The target was a DUF3630 family protein from Pedobacter.

Target sequence: MAIYFKNEIPVVTIIHQIEKFLGESGFKSVLDYKEITLYVYDTADKAVLSIRFWLEGVEYKKLYADTAPEIDKLYNDIEHIILEY

Starting antibody Fv, numbered sequentially along each chain: VH: EVQLVESGGDLVKPGGSLKLSCAASGFTFSDYTMSWVRQTPDKRLEWVATILKKTGRTYYPDTVKGRFTISRDNAKNTLYLQMSSLKSEDTAMYYCTRLGDGKLADLIILGYWGQGTSVTVSS VL: NIMMTQSPSSLAVSAGEKVTMNCKSSQSSDYTRLLPLFLAWYQQKPGQSPKLLIYWASNRYSGVPDRFTGSGSGTDFTLTISSVQTEDLAVYYCHQGLSASLQTFGGGTKLEIK

Structure prediction before any mutation:
């Protein structure tokens, strides 16, 4: 799912805010520099989301068809963070 | 092969106007964010305008904001820079730039540069 | 605004020597870990336009010889040429583009070959 920024913002700021939110929410995340993609891991150390960053927006994807409620909430919370910009 | 060819550089008086063009070939023009970068006589490089590929939003540094307008015609594979209220400090070589290939097009990584067109603003 | 400070402003070496040049960003420490993602090096040979050399601080662009190595973390970045060739005569610029509107070039390092 792709979300376009409402206003111009440095991509570094969006990456930082999402990483901070994930850490505060107890999720591990790892940035893959080659893909400019943040991978989010659940408490069982399984990759559950991918978040790709680019100049005009964010493209994020659930890595499993069946989503736990915590992943649906996380998905919505990240969308809310992006849309505040 | 990616090619960017700038034109329209000239000698103009302060307060004058000039429109630069950049003819693009060898790639799908509408898929790429494009920028103008200038090089002043002291060899410093300065970013002057960007136009985004999807939203078409344009951005400028304060030094040229309100005086320069970047635009594109995707049907003609051409990027433009309309310059007005020109000042002597606008004297520079103006380069057309495209972001890099693949993942390098997601951030500001200037993968391709044209040969440049020279603008001189002098009495 | 970003300030990008390059040093030295110029240097001259003999072919085959190792060269190191530096680039420092004035950016805030809040996201210093992420700054390498936005750092690139450009090479401009006499009479030519700039060409992309290194992207994301440490990745060589297509066709760039192995003797060119980018490195750095935080706000401090280096470009190293392990064995300088005569064709490496150029001005080298670092650049940081945090967004479409926040783009800054360093002042350049001129490399001359004795």
């Amino acid at each position: 799912m792709a979300i376009y920024f409402k206003n111009e913002i440095p991509v570094v700021t969006i990456i930082h805010q999402i990483e901070k939110f994930l850490g505060e929410s107890g999720f591990k995340s790892v940035l893959d520099y080659k893909e400019i993609t943040l991978y989010v891991y659940d408490t069982a150390d399984k990759a559950v989301l991918s978040i790709r960053f680019w100049l005009e927006g964010v493209e994020y994807k659930k890595l499993y068809a069946d989503t736990a409620p915590e992943i649906d909430k996380l998905y919505n919370d990240i969308e809310h963070i992006i849309l505040e910009y | 092969e990616v090619q960017l060819v700038e034109s329209g550089g000239d000698l103009v008086k302060p307060g004058g106007s000039l429109k630069l063009s950049c003819a693009a070939s060898g790639f799908t023009f509408s898929d790429y964010t494009m920028s103008w970068v200038r090089q002043t006589p002291d060899k410093r490089l300065e970013w002057v305008a960007t136009i985004l590929k999807k939203t078409g939003r344009t951005y400028y540094p304060d030094t040229v904001k309100g005086r320069f307008t970047i635009s594109r015609d995707n049907a003609k594979n051409t990027l433009y820079l309309q310059m007005s209220s020109l000042k002597s400090e606008d004297t520079a070589m103006y380069y057309c730039t495209r972001l890099g290939d693949g993942k390098l097009a997601d951030l500001i990584i200037l993968g391709y540069w044209g040969q440049g067109t020279s603008v001189t603003v002098s009495s | 605004n970003i300030m990008m400070t390059q040093s030295p402003s110029s240097l001259a070496v003999s072919a085959g020597e190792k060269v190191t040049m530096n680039c420092k960003s004035s950016q805030s420490s809040d996201y210093t870990r992420l700054l390498p993602l936005f750092l690139a090096w450009y090479q401009q040979k006499p009479g030519q336009s700039p060409k992309l050399l290194i992207y994301w601080a440490s990745n060589r662009y297509s066709g760039v010889p192995d003797r060119f190595t980018g490195s750095g973390s935080g706000t401090d970045f280096t470009l190293t040429i392990s064995s300088v060739q005569t064709e490496d005569l150029a001005v080298y610029y670092c650049h940081q583009g945090l967004s479409a509107s926040l783009q800054t070039f360093g002042g350049g390092t001129k490399l001359e070959i004795k």

All structures and changes in binding came from computation, not measurement.

The first variant was light-chain L34F/F38L. In CDR-L1, L34 lay against the target's helical V12, I15 and H16, and F38 against V11 and V12. The predicted effect on binding was unfavorable. F34 traded H16 for target L31 and Y33, while L38 made no lasting contact. Uncovering the valines may have contributed, as may contacts lost in CDR-H3.

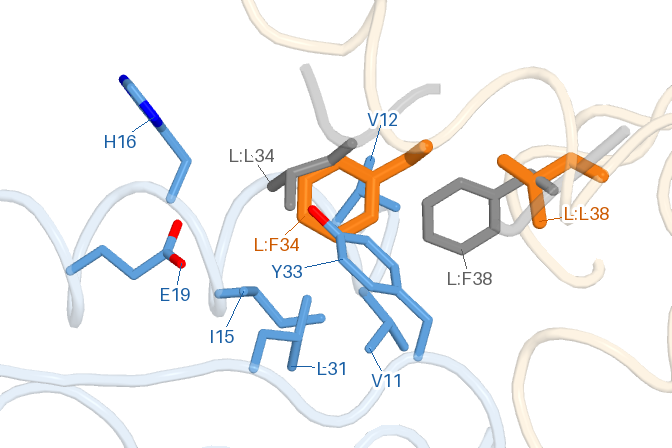
Light-chain L34F/F38L near target V11, V12, I15 and H16, with old side chains gray, new ones orange and target residues blue. Only one of the repeated predictions is pictured each time, with dashes for its possible hydrogen bonds; the text counts only contacts that most of the models share.

Heavy-chain K103P came with light-chain R33Y. K103, in CDR-H3, had formed a salt bridge with target E35, and R33 another with target E19. With both mutations, the target was expected to find the antibody a tighter partner, and this became the incumbent, the best design so far. P103 rested on target K34. The tyrosine lay against and hydrogen-bonded to target H16 and E19, and light-chain D30 gained a hydrogen bond to H16. This broader fit may have outweighed the exposed salt bridges.

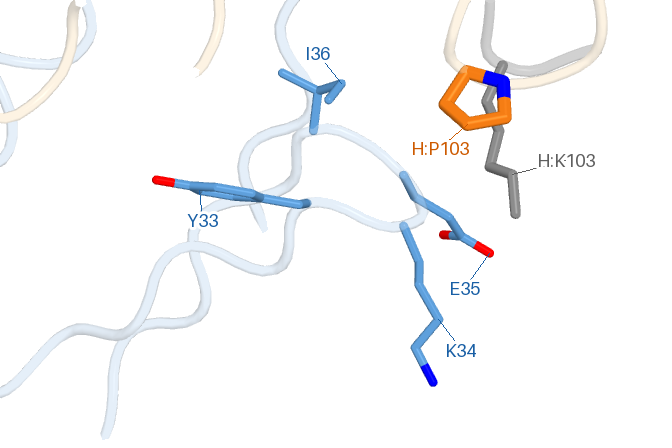
Heavy-chain K103P beside target K34 and E35.

Light-chain L34Y/L98Q altered two leucines touching target V12. L98, in CDR-L3, also made a backbone hydrogen bond with target V11. The variant was predicted to underperform the incumbent. Y34 added target L31 and a hydrogen bond to E19, but light-chain D30 let go of H16. Q98 kept the backbone bond and lost V12, suggesting that a polar side chain covered that valine poorly.

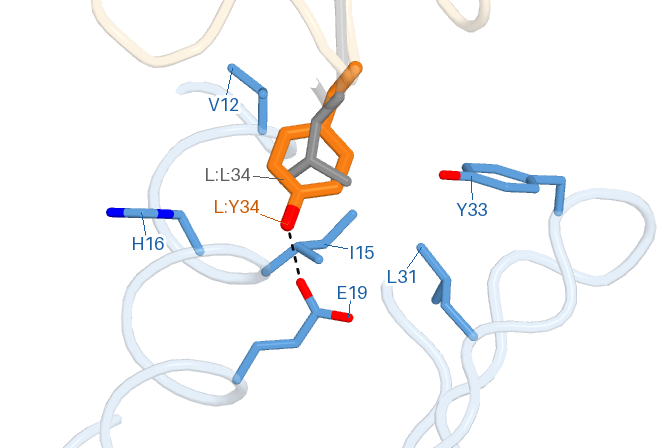
Light-chain L34Y among target V12, I15, H16, E19 and L31.

Heavy-chain T33E was paired with light-chain S101L. T33, in CDR-H1, had no persistent contact, whereas S101 hydrogen-bonded to target E8. Put simply, the modelled antibody held on about as before, so the incumbent stayed. E33 reached target L55 but approached the like-charged E56, and L101 touched E8 without hydrogen bonds. Gains and losses may have cancelled.

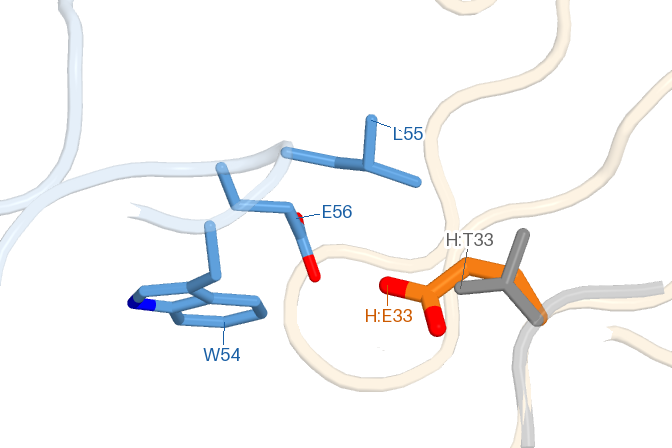
Heavy-chain T33E near target L55 and E56.

Light-chain Y33P/L34I replaced the tyrosine bonded to target H16 and E19, and the leucine against V12, I15 and H16. It was a likely setback for predicted binding. P33 only grazed target Y33, and I34 shifted from H16 to that same residue. Light-chain D30 also lost H16, so the cost plausibly came from abandoning the polar part of the helix.

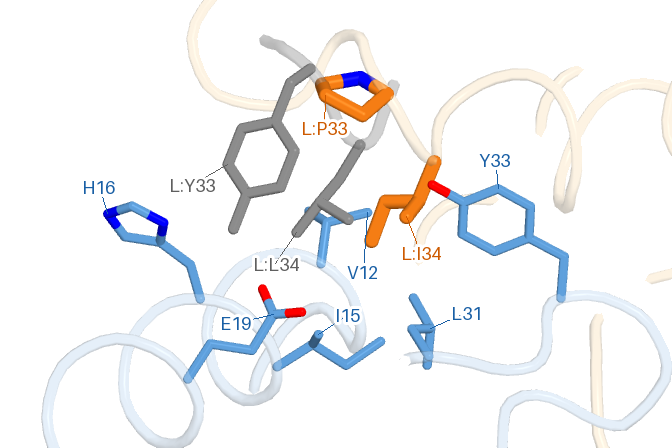
Light-chain Y33P/L34I facing target I15, H16, E19 and Y33.

The next variant combined heavy-chain T55P with light-chain L98A. T55, in CDR-H2, touched target Y4 and hydrogen-bonded to E56 through backbone and side chain, while L98 engaged target V11 and V12. The computed verdict was strongly unfavorable. P55 lost its hold, as did nearby heavy-chain lysines on target W54, and A98 merely brushed target P10 and V11. Proline has neither a backbone NH nor a hydroxyl to donate, and alanine is short, so both sites probably suffered.

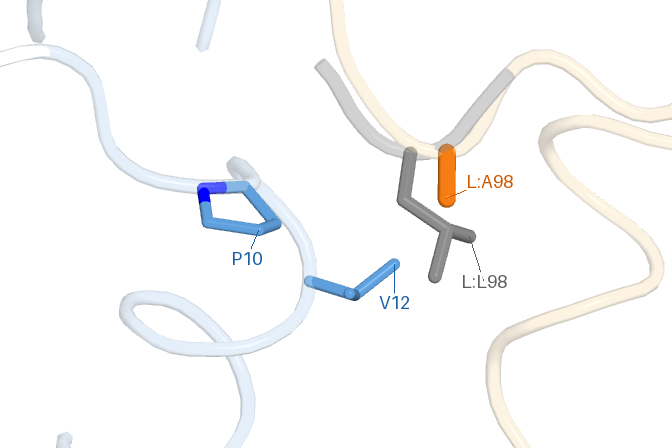
Light-chain L98A near target P10 and V12.

Heavy-chain K53L was tested with light-chain L102S. K53 leaned on target W54 and bonded to E56 through its backbone, and L102 only skimmed target E8 and P10. The target was predicted to find this an essentially unchanged partner, and the incumbent remained. L53 kept the backbone bond but left W54, and S102 fell out of contact. Neither original side chain seemed essential.

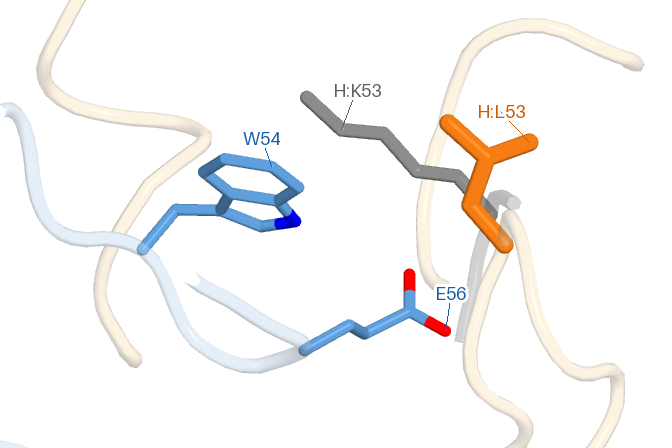
Heavy-chain K53L beside target W54 and E56.

Heavy-chain Y59Q and light-chain L102R changed a tyrosine resting on target E8 and that same peripheral leucine. In the model, the variant performed like the incumbent and did not replace it. Q59 still touched E8, while R102 only brushed target P10. This edge appeared tolerant, and the added positive charge found no salt bridge.

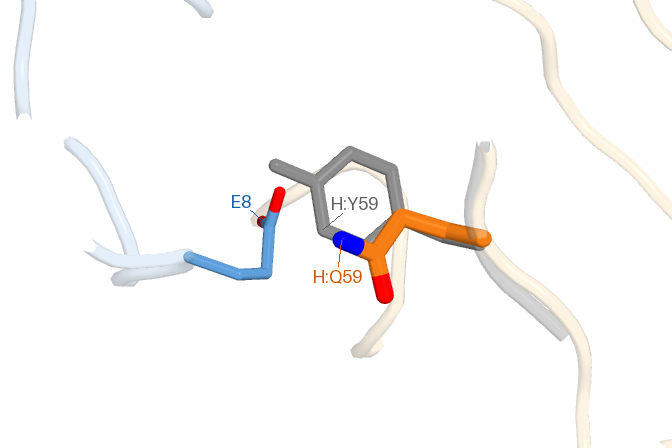
Heavy-chain Y59Q next to target E8.

Heavy-chain D106S accompanied light-chain L37F. D106, in CDR-H3, made a salt bridge with target R52, touched W54 and paired its backbone with L55. L37 lay against target Y33 and I36. In short, the antibody was predicted to stick less tightly. S106 retained W54 and the backbone bond but lost R52, a loss that F37's added reach to target L31 apparently did not repay.

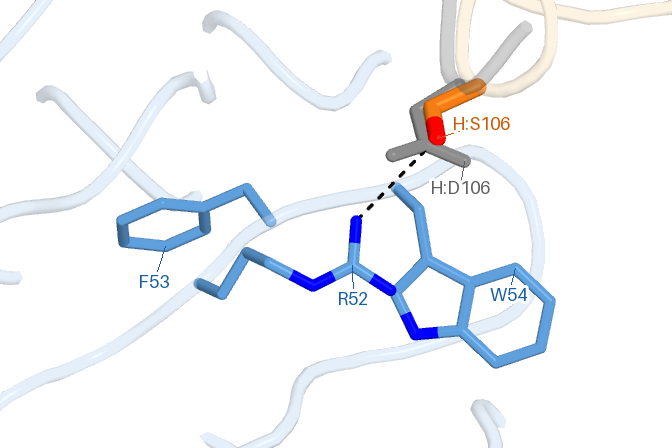
Heavy-chain D106S near target R52 and W54.

Heavy-chain D106Y revisited that aspartate, this time with light-chain S99A, whose serine hydrogen-bonded to target E8 and touched P10. The pair was a likely improvement in predicted binding and became the incumbent. Y106 spread across target E35, I36, R52 and W54, hydrogen-bonded to R52 and kept the backbone bond. A99 touched E8 and P10, and heavy-chain L107 regained target V11. Unlike serine, tyrosine could fill this site while still engaging R52, which may explain why the charge was dispensable.

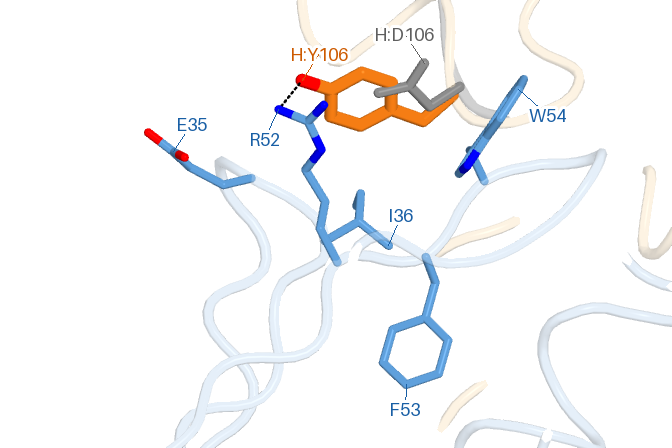
Heavy-chain D106Y among target E35, I36, R52 and W54.

Light-chain Y33S/S101N changed the tyrosine bonded to target H16 and E19 and the serine bonded to target E8. Its evaluation gave a strongly unfavorable prediction. S33 lost both helix partners, presumably because its hydroxyl could not reach as far. N101 still bonded to E8, but the backbone bonds from light-chain positions 100 and 101 disappeared, so either mutation could have contributed.

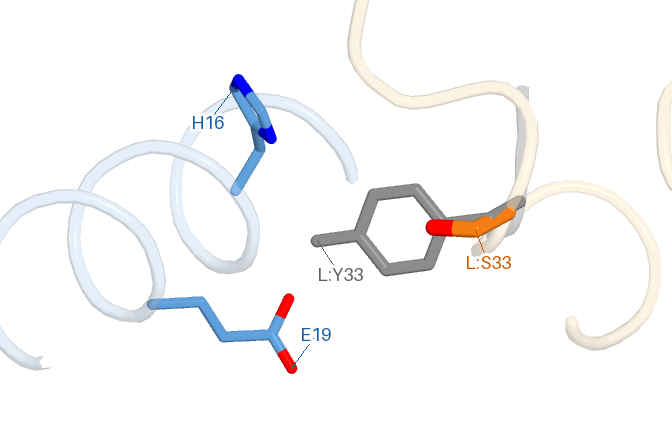
Light-chain Y33S opposite target H16 and E19.

Light-chain D30N/W56I altered the aspartate bonded to target H16 and a CDR-L2 tryptophan spanning target Y33, K34 and I36. The target was expected to find this variant a looser partner. N30 preserved the H16 contacts, but I56 reached only Y33, and heavy-chain Y106 and L107 lost target I36 and V11, respectively. Removing the broad ring seemed the likelier cause.

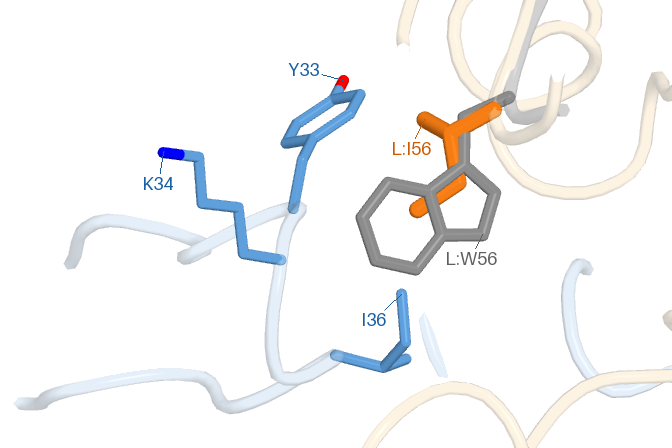
Light-chain W56I beside target Y33, K34 and I36.

Light-chain S29G/L34R changed a serine with no regular target contact and the leucine on target V12, I15 and H16. It was predicted to outperform the incumbent and took its place. G29 stayed out of contact, while R34 lay along target I15 and L31 and formed a salt bridge with E19. Arginine plausibly suited this boundary by offering a hydrocarbon stem and a positive tip, although glycine may also have helped the loop adjust.

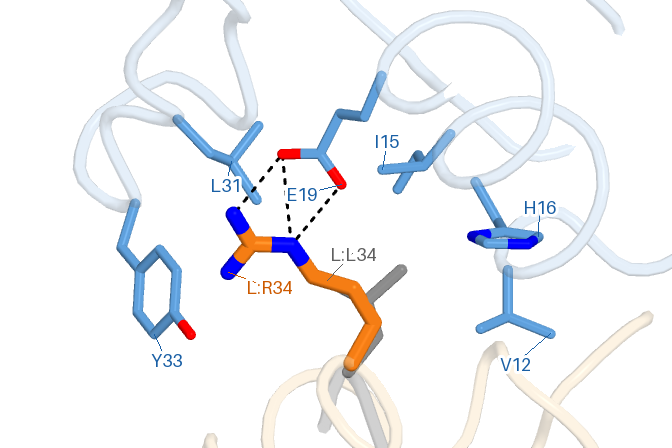
Light-chain L34R among target I15, E19 and L31.

Heavy-chain L107F was joined by light-chain L98V. L107 sat against target V11 and I36, and L98 against V12, with its backbone bonded to V11. Simply put, the computed grip weakened. F107 added target F53 and W54, but V98 lost V12, and neighboring CDR-L3 residues lost contacts with target E8. As with glutamine and alanine, replacing L98 may have cost useful hydrophobic cover.

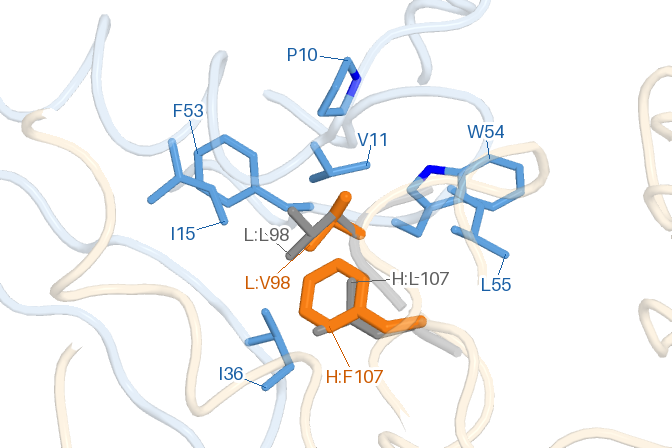
Heavy-chain L107F and light-chain L98V near target V11, I36, F53 and W54.

Heavy-chain L107I came with light-chain Y31G. L107 bridged target V11 and I36, while Y31 covered target V12 and H16. This was likely a large setback for modelled binding. I107 held only I36, G31 scarcely met the helix, and heavy-chain Y106 lost target E35 and I36. Both the missing ring and isoleucine's different branching could have loosened the fit.

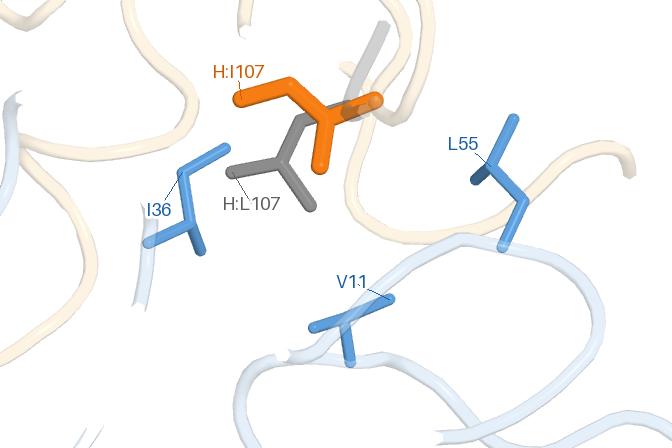
Heavy-chain L107I near target V11 and I36.

Heavy-chain P103V was combined with light-chain R34E. P103 rested on target K34 and I36, and R34 paired with target E19. The predicted effect was again strongly unfavorable. V103 made only glancing contacts. E34 touched target V12 and I15 and hydrogen-bonded to H16, but sat near the negative E19. Exchanging attraction for repulsion was a plausible cause, though not separable from the loss of proline.

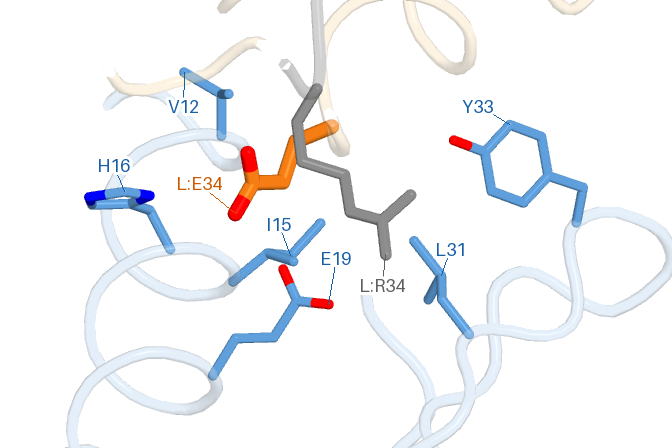
Light-chain R34E near target H16 and E19.

The best design carried heavy-chain K103P/D106Y and light-chain S29G/R33Y/L34R/S99A. It was predicted to bind far better than the start, with a confidently modelled interface.

Final sequence: VH: EVQLVESGGDLVKPGGSLKLSCAASGFTFSDYTMSWVRQTPDKRLEWVATILKKTGRTYYPDTVKGRFTISRDNAKNTLYLQMSSLKSEDTAMYYCTRLGDGPLAYLIILGYWGQGTSVTVSS VL: NIMMTQSPSSLAVSAGEKVTMNCKSSQSGDYTYRLPLFLAWYQQKPGQSPKLLIYWASNRYSGVPDRFTGSGSGTDFTLTISSVQTEDLAVYYCHQGLAASLQTFGGGTKLEIK

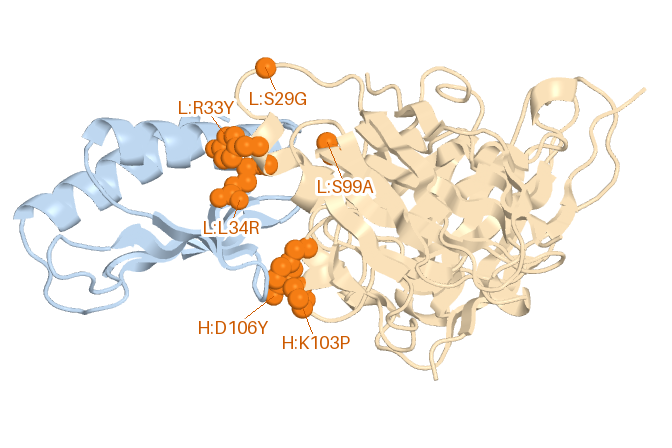
The final complex, with the target pale blue, the antibody pale orange and side chains that differ from the start as orange spheres.

Because mutations came in pairs, individual preferences remained inferences. Along the target's helix, the predictions favored hydrophobic cover for V11 and V12 from light-chain Y31, F38 and L98 and heavy-chain L107. For H16 and E19, they favored long polar side chains: tyrosine at light-chain 33 and arginine at 34. Around target I36, R52 and W54, they favored broad aromatics, with light-chain W56 on I36 and heavy-chain Y106 spanning all three, and proline at heavy-chain 103 nearby. Hydrogen bonds from heavy-chain T55 to target E56 and from CDR-L3 to target E8, along with backbone pairing to V11 and L55, persisted in the best design.

Heavy-chain 53 and 59 and light-chain 102 appeared tolerant. The predictions argued against shrinking the interface aromatics, replacing light-chain L98, putting proline at heavy-chain 55 or placing a negative charge beside target E19.